# Shaping a minibinder against a Halomonas DUF1654 protein

A surface that mixes oily side chains with charged and polar ones poses a double problem: a binder has to cover the nonpolar patches without stranding polar groups away from water. The largely helical site on this target, a DUF1654 domain-containing protein from Halomonas, was such a surface.

Target sequence: MDQHTPTSYEQLGRRVQQQLAAATRRQQYQLTLAPWPDDDPADWERLLEEFETHGNVDITRLETGEVLIRWNPAEAVCR

Starting minibinder, 68 residues: MSLRLRSRFWLLALIFLTIVGEYLRRRGLERAARRLEREVERAAERAESPRELMREMRRIARRIAAAQ

A model of the two together, with the target as the first chain:
């Protein structure tokens, strides 16, 4: 049985997913993300690597430690 | 909606579904968004690489959109 308590990485990923959903509902196809003080730095880096793998998302690392992501969902649906 | 992605590419699929699924729902295409979720979950379980999964998810989204 693979039921288990969500890991810190899974919690981070779902938190970010909720922010993406909210931005998309506002028709804002960019989002500035920042790590929270309690986030594991290794989890944060793994999340960024996953975004870099995603072909529809552009990542810009800011000097503040924040990350700006941009996407265009119309391109994924062929317009 | 209880999305249970058991693939090692679960986050990649979740990001895609969030971006494209919400876009479809904003356009009133609820059935299309639910179909996308089902088909992407299946693709995520079969995919052997992130690039393969991205190609499959885009193909699924194009087919669903063309049916609208």
């Amino acid at each position: 049985m693979d039921q288990h308590t969500p890991t810190s990485y899974e919690q981070l990923g779902r938190r970010v997913q909720q922010q993406l959903a909210a931005a998309t509902r506002r028709q804002q196809y960019q989002l500035t993300l920042a790590p929270w003080p309690d986030d594991d730095p290794a989890d944060w880096e793994r999340l960024l690597e996953e975004f870099e793998t995603h072909g529809n998302v552009d990542i810009t690392r800011l000097e503040t430690g924040e990350v700006l992501i941009r996407w265009n969902p119309a391109e994924a649906v062929c317009r | 909606m209880s999305l249970r992605l058991r693939s090692r590419f679960w986050l990649l699929a979740l990001i895609f579904l969030t971006i494209v699924g919400e876009y479809l729902r904003r356009r009133g295409l609820e059935r299309a968004a639910r179909r996308l979720e089902r088909e992407v979950e299946r693709a995520a379980e079969r995919a052997e690489s992130p690039r393969e999964l991205m190609r499959e998810m885009r193909r699924i989204a194009r087919r669903i959109a063309a049916a609208q």

The binder met the site with its first helix, supported by its third. Each candidate carried one or more substitutions and was compared with the current lead, the best design up to that point. Every structure and binding effect described here was predicted by computation, not measured.

## 1. R4D

Binder Arg4, in a loop near the start of the chain, only grazed target Gln3. With aspartate there, predicted binding was about the same, and the starting design stayed. Asp4 made no lasting contact, so the charge reversal was probably too peripheral to matter.

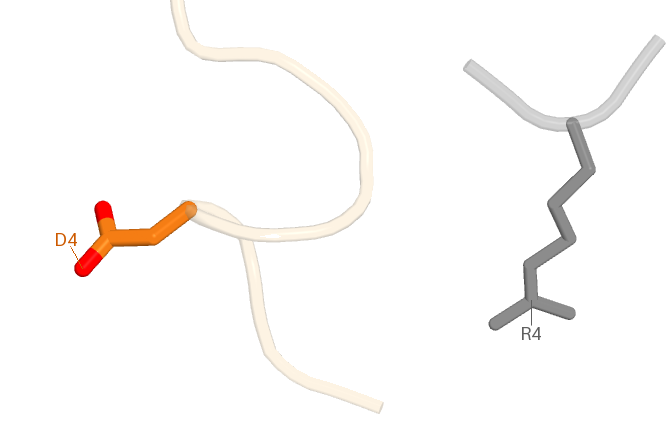
R4D, with the old binder laid onto the new pose, the old side chain gray and the new orange; target residues, blue in close-ups, are too distant to appear. Throughout, dashed lines are the polar contacts of just the one model drawn; the text counts only contacts that most of the models share.

## 2. T18Y + M54L

Binder Thr18, in the first helix, hydrogen-bonded to target Gln17 and lay against Gln17, Leu20 and Ala21. Binder Met54, in the third, touched target His54. The candidate came out behind in the prediction. It could not be placed reliably on the target, leaving its contacts unknown. Tyrosine may have been too bulky, but neither substitution was tested alone.

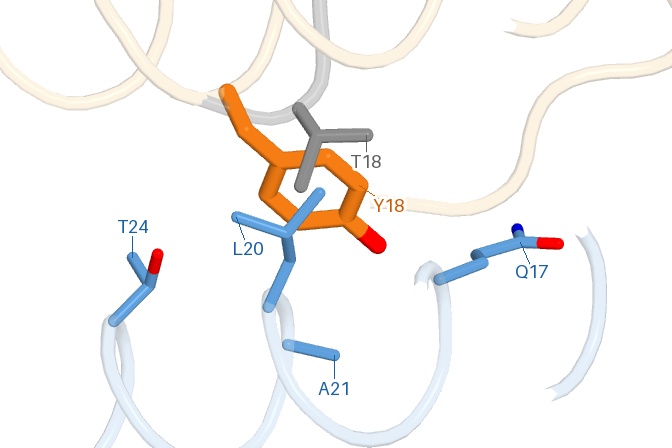
T18Y with target Gln17, Leu20, Ala21 and Thr24.

## 3. L12V + L14N

In the binder's first helix, Leu12 rested on target His54 and Leu14 on target Gln17. Predicted binding was weaker. Both replacements kept those partners, and binder Ile15 even reached target Leu20, so the contacts did not explain the loss. Valine and asparagine both favor helices less than leucine does, which may have contributed.

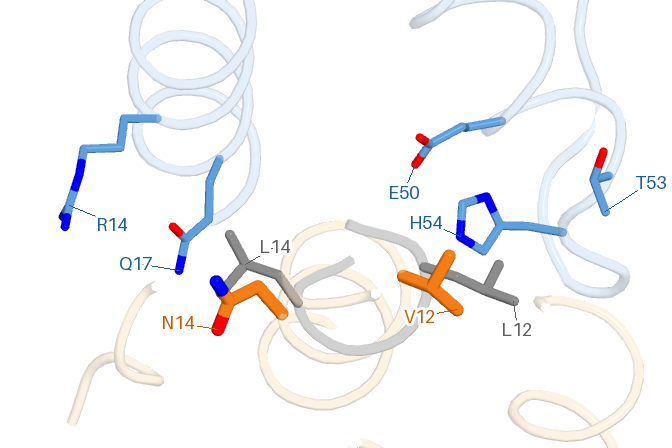
L12V + L14N with target Arg14, Gln17, Glu50, Thr53 and His54.

## 4. R26Q

Binder Arg26, near the end of the first helix, leaned on target Gln27. Glutamine came out ahead in the prediction, and this candidate became the current lead. Gln26 only brushed target Thr24, Arg25 and Gln27, while binder Ile15 gained contact with target Leu20, and binder Glu22 with target Arg25. Removing a positive charge near Arg25 plausibly eased repulsion.

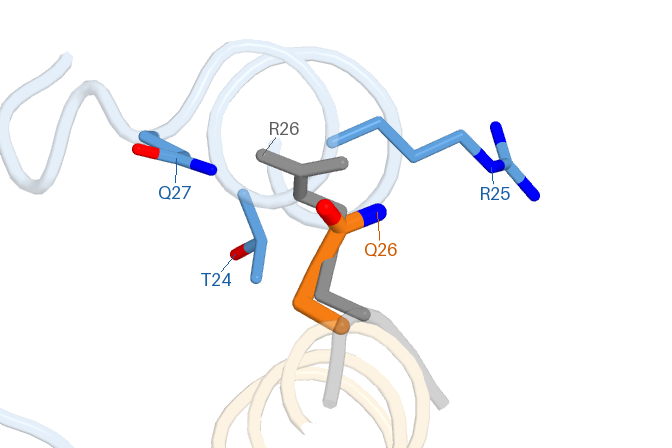
R26Q with target Thr24, Arg25 and Gln27.

## 5. L12K

Binder Leu12 now sat against target Thr53 and His54. Lysine made predicted binding stronger and was carried forward alongside Gln26. It stayed against His54, formed a backbone hydrogen bond with it, and reached target Glu50 to make a salt bridge. Binder Phe16 and Met54 also gained contact with target Asn56, although Phe16 lost its backbone hydrogen bond to His54. Lysine probably suited this spot because its hydrocarbon stem could pack while its charged tip paired with the acid.

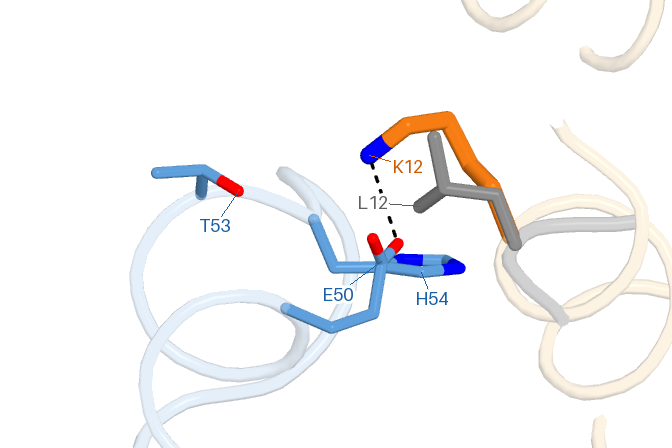
L12K with target Glu50, Thr53 and His54.

## 6. Q26E

In the current lead, binder Gln26 hydrogen-bonded to the backbone of target Arg25. Glutamate came out level in the prediction, so glutamine stayed. Glu26 bonded to target Gln27 instead. That a neutral and an acidic residue fared alike suggested that losing arginine mattered more than any particular hydrogen bond.

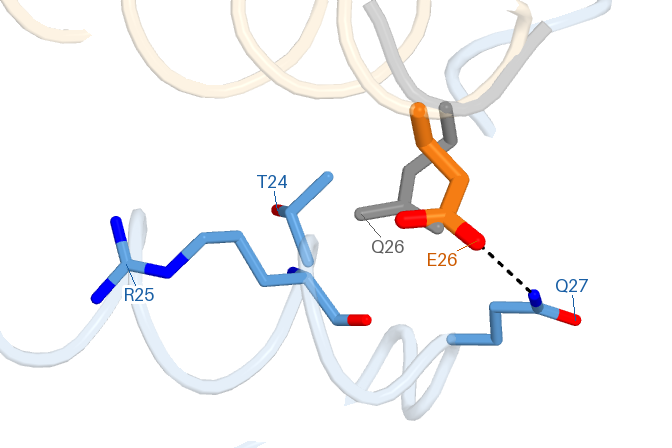
Q26E with target Thr24, Arg25 and Gln27.

## 7. K12Q

Binder Lys12 paired with target Glu50 and touched His54. With glutamine, predicted binding weakened. Gln12 made backbone hydrogen bonds with both residues, but the salt bridge was gone, and binder Met54 parted from target Asn56. Polarity alone apparently could not replace the positive charge.

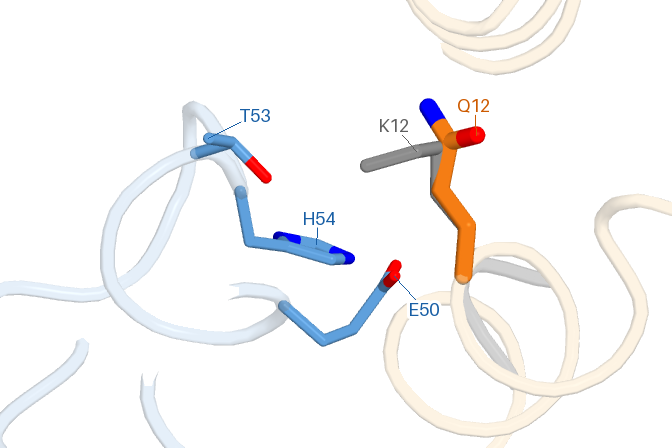
K12Q with target Glu50, Thr53 and His54.

## 8. T18P

Binder Thr18 still hydrogen-bonded to target Gln17, beside Leu20 and Ala21. The proline candidate fell behind in the prediction. Pro18 touched the same residues without the hydrogen bond, and contacts shifted elsewhere, with binder Phe16 leaving target Ala76. Proline lacks both a hydroxyl and a backbone amide hydrogen, so the missing bond, a distorted helix or both could have been responsible.

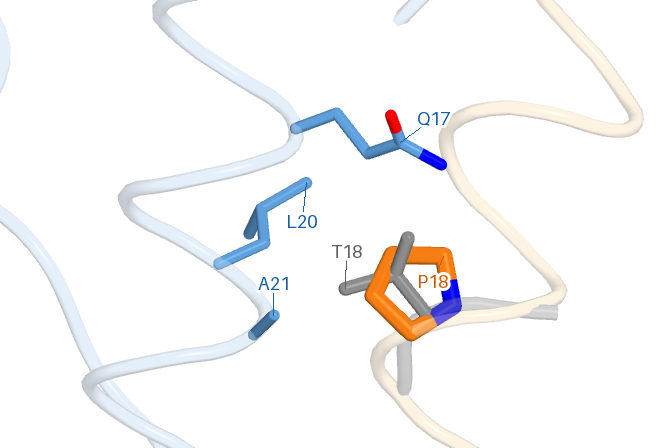
T18P with target Gln17, Leu20 and Ala21.

## 9. L3R

Binder Leu3, in the opening loop, made only glancing contact with target His4. Arginine left predicted binding essentially unchanged and was not kept. It found no stable partner, again suggesting that this loop contributed little.

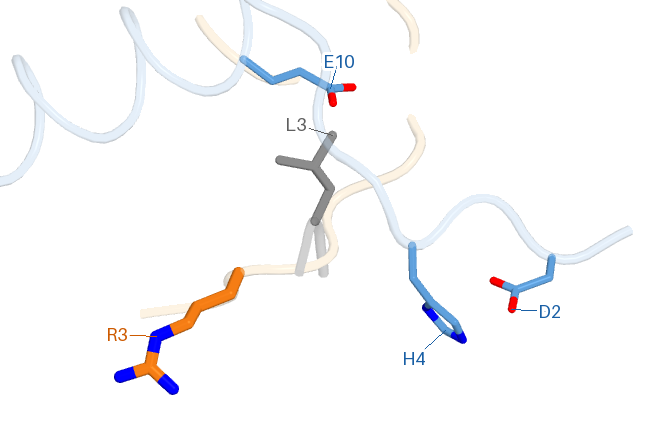
L3R with target Asp2, His4 and Glu10.

## 10. E22D + M54S

Binder Glu22, in the first helix, touched target Ala21 and Thr24 and formed a salt bridge with Arg25. Binder Met54 lay against target His54 and Asn56. The prediction was about even, and the current lead stood. The shorter Asp22 retained only Thr24, while Ser54 hydrogen-bonded to the backbone of His54. New hydrogen bonds, including those from binder Lys12 to target Glu50 and Thr53, may have offset the losses, or the lost contacts may have been worth little.

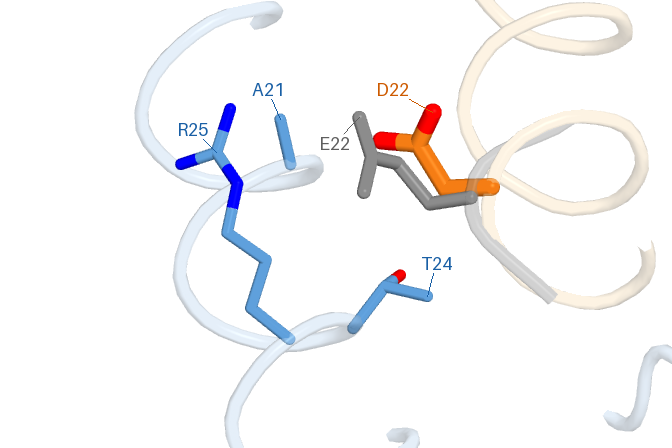
E22D with target Ala21, Thr24 and Arg25.

## 11. I15N

Binder Ile15, midway along the first helix, nestled among target Leu20, Phe51 and His54. Asparagine gave weaker predicted binding. It kept only Leu20, and the backbone hydrogen bond of binder Lys12 moved from target His54 to Glu50. A small polar amide was probably a poor match for this largely hydrophobic patch, since it gives up favorable contacts with water when buried.

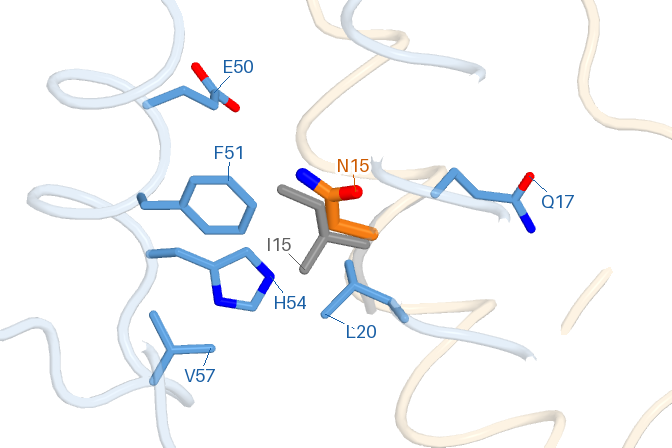
I15N with target Gln17, Leu20, Glu50, Phe51, His54 and Val57.

## 12. K12Y + Y23V

Binder Lys12 engaged target Glu50 and His54, while Tyr23, farther along the same helix, covered target Pro73 and Ala74. This pair came out far behind in the prediction. Tyr12 kept its neighbors and hydrogen-bonded to target Thr53 but could form no salt bridge. Val23 touched target Pro73 and Val77, and binder Glu22 lost its salt bridge to target Arg25. Losing the charge at position 12 and the broad ring at 23 may both have hurt, in unknown proportions.

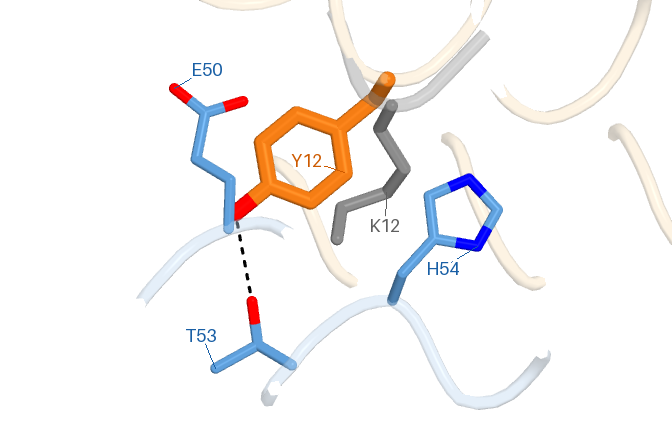
K12Y with target Glu50, Thr53 and His54.

## 13. L11F + K12L

Binder Leu11 contacted target Tyr9, Gly13 and Glu50, and its neighbor Lys12 held Glu50 and His54. Predicted binding was weaker than for the current lead. Phe11 reached target Leu47 and Phe51 but left Tyr9, while Leu12 returned to Thr53 and His54 without a salt bridge. Leucine had already trailed lysine at position 12, so that reversal might account for the result, and the effect of phenylalanine remained unresolved.

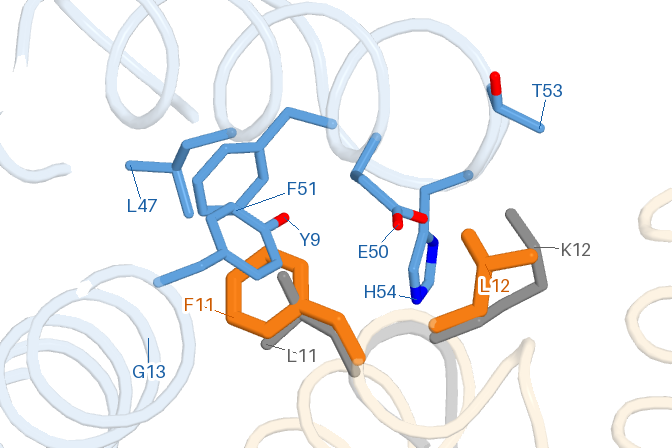
L11F + K12L with target Tyr9, Gly13, Leu47, Glu50, Phe51, Thr53 and His54.

## 14. M57A + A67R

Binder Met57 and Ala67, both in the third helix, had no persistent contact with the target. The candidate came out ahead in the prediction and became the current lead, carrying both substitutions forward. Neither new residue engaged the target. Binder Lys12 shifted its packing from target Glu50 to Thr53, gaining a hydrogen bond there and keeping its salt bridge, while the third helix lost some contacts. These changes offered no clear explanation. An indirect effect on helix packing or overall charge was possible, but neither substitution could be credited alone.

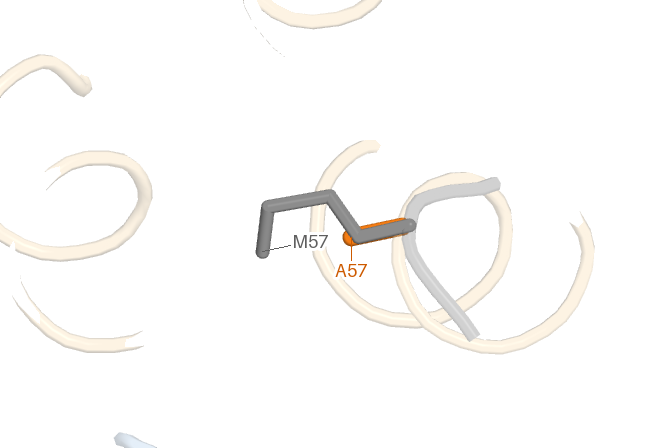
M57A, with no target residue near enough to be drawn.

## 15. L14I + F16M

In the first helix, binder Leu14 lay against target Arg14 and Gln17, and binder Phe16 against target His54, Asn56 and Ala76. Predicted binding was far weaker. No dependable bound arrangement emerged, so new contacts could not be assigned. Trading a flat ring for a flexible chain, or adding a branch close to the helix backbone, may have spoiled the fit even though both positions stayed hydrophobic.

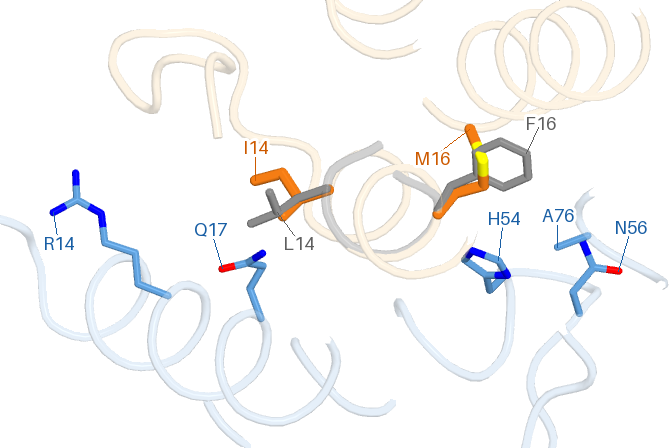
L14I + F16M with target Arg14, Gln17, His54, Asn56 and Ala76.

## 16. E22D

Binder Glu22 touched target Ala21, Thr24 and Arg25, forming a salt bridge with the last. On its own, aspartate made no appreciable difference to predicted binding, and glutamate stayed. Asp22 again reached only Thr24. This salt bridge therefore seemed dispensable, perhaps because water could satisfy the separated charges nearly as well.

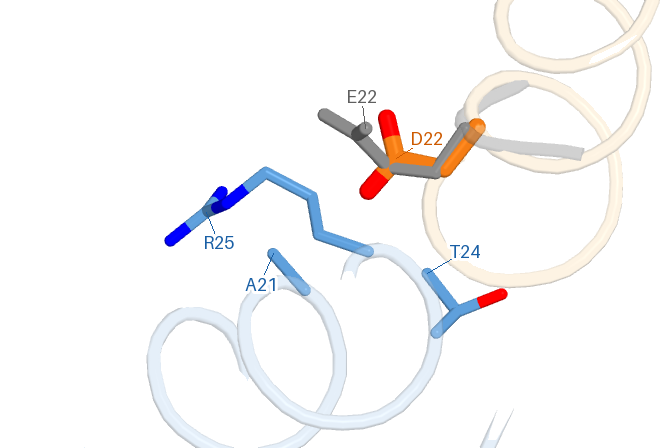
E22D with target Ala21, Thr24 and Arg25.

## 17. E56R

Binder Glu56, in the third helix, had no regular partner on the target. Reversing its charge produced a near tie in the prediction, and the substitution was not kept. Arg56 also stayed unengaged, which probably explained the indifference.

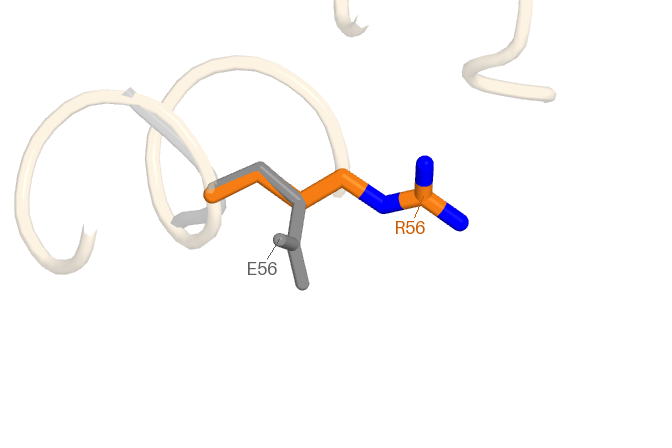
E56R, with no target residue near enough to be drawn.

## The final design

The best design was candidate 14, which carried L12K + R26Q + M57A + A67R. It came out far ahead of the starting design in the prediction, and its interface was modelled with confidence.

Final sequence: MSLRLRSRFWLKALIFLTIVGEYLRQRGLERAARRLEREVERAAERAESPRELMREARRIARRIAARQ

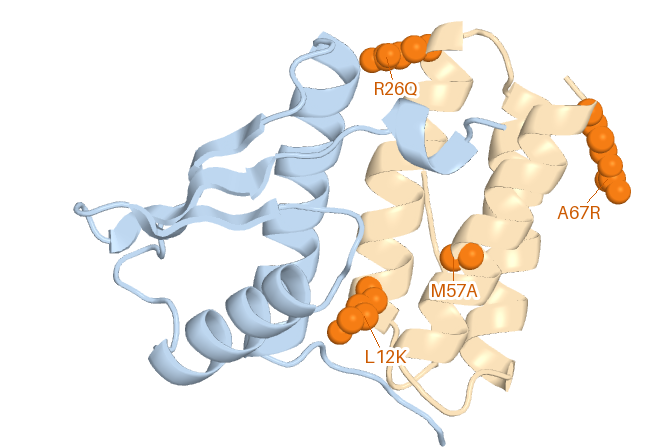
The whole final complex, with the target pale blue, the binder pale orange and side chains that differ from the start as orange spheres.

## What this target wants from a binder

The predictions favored a helix with a hydrophobic face and well-placed polar residues. The clearest preferences were for a nonpolar side chain at binder position 15, against target Leu20 and Phe51, and for lysine at 12, beside target Glu50 and His54. At binder position 18 they favored threonine, small and able to hydrogen-bond to target Gln17. At 26, near target Arg25, glutamine did better than arginine, and glutamate about as well as glutamine.

Binder Leu14, Phe16 and Tyr23 appeared worth preserving, although they were changed only in pairs of substitutions. Binder Trp10 and Leu11 covered target Tyr9, and binder Ile19 met target Trp71. From the third helix, Met54 and Arg58 engaged target His54, and Arg62 and Ala65 target Val77. None of these was tested singly.

The predictions argued against a neutral residue at binder position 12, a polar amide at 15, proline or possibly a bulky ring at 18, and arginine at 26. They tolerated changes in the opening loop, a shorter acid at 22 and a reversed charge at 56.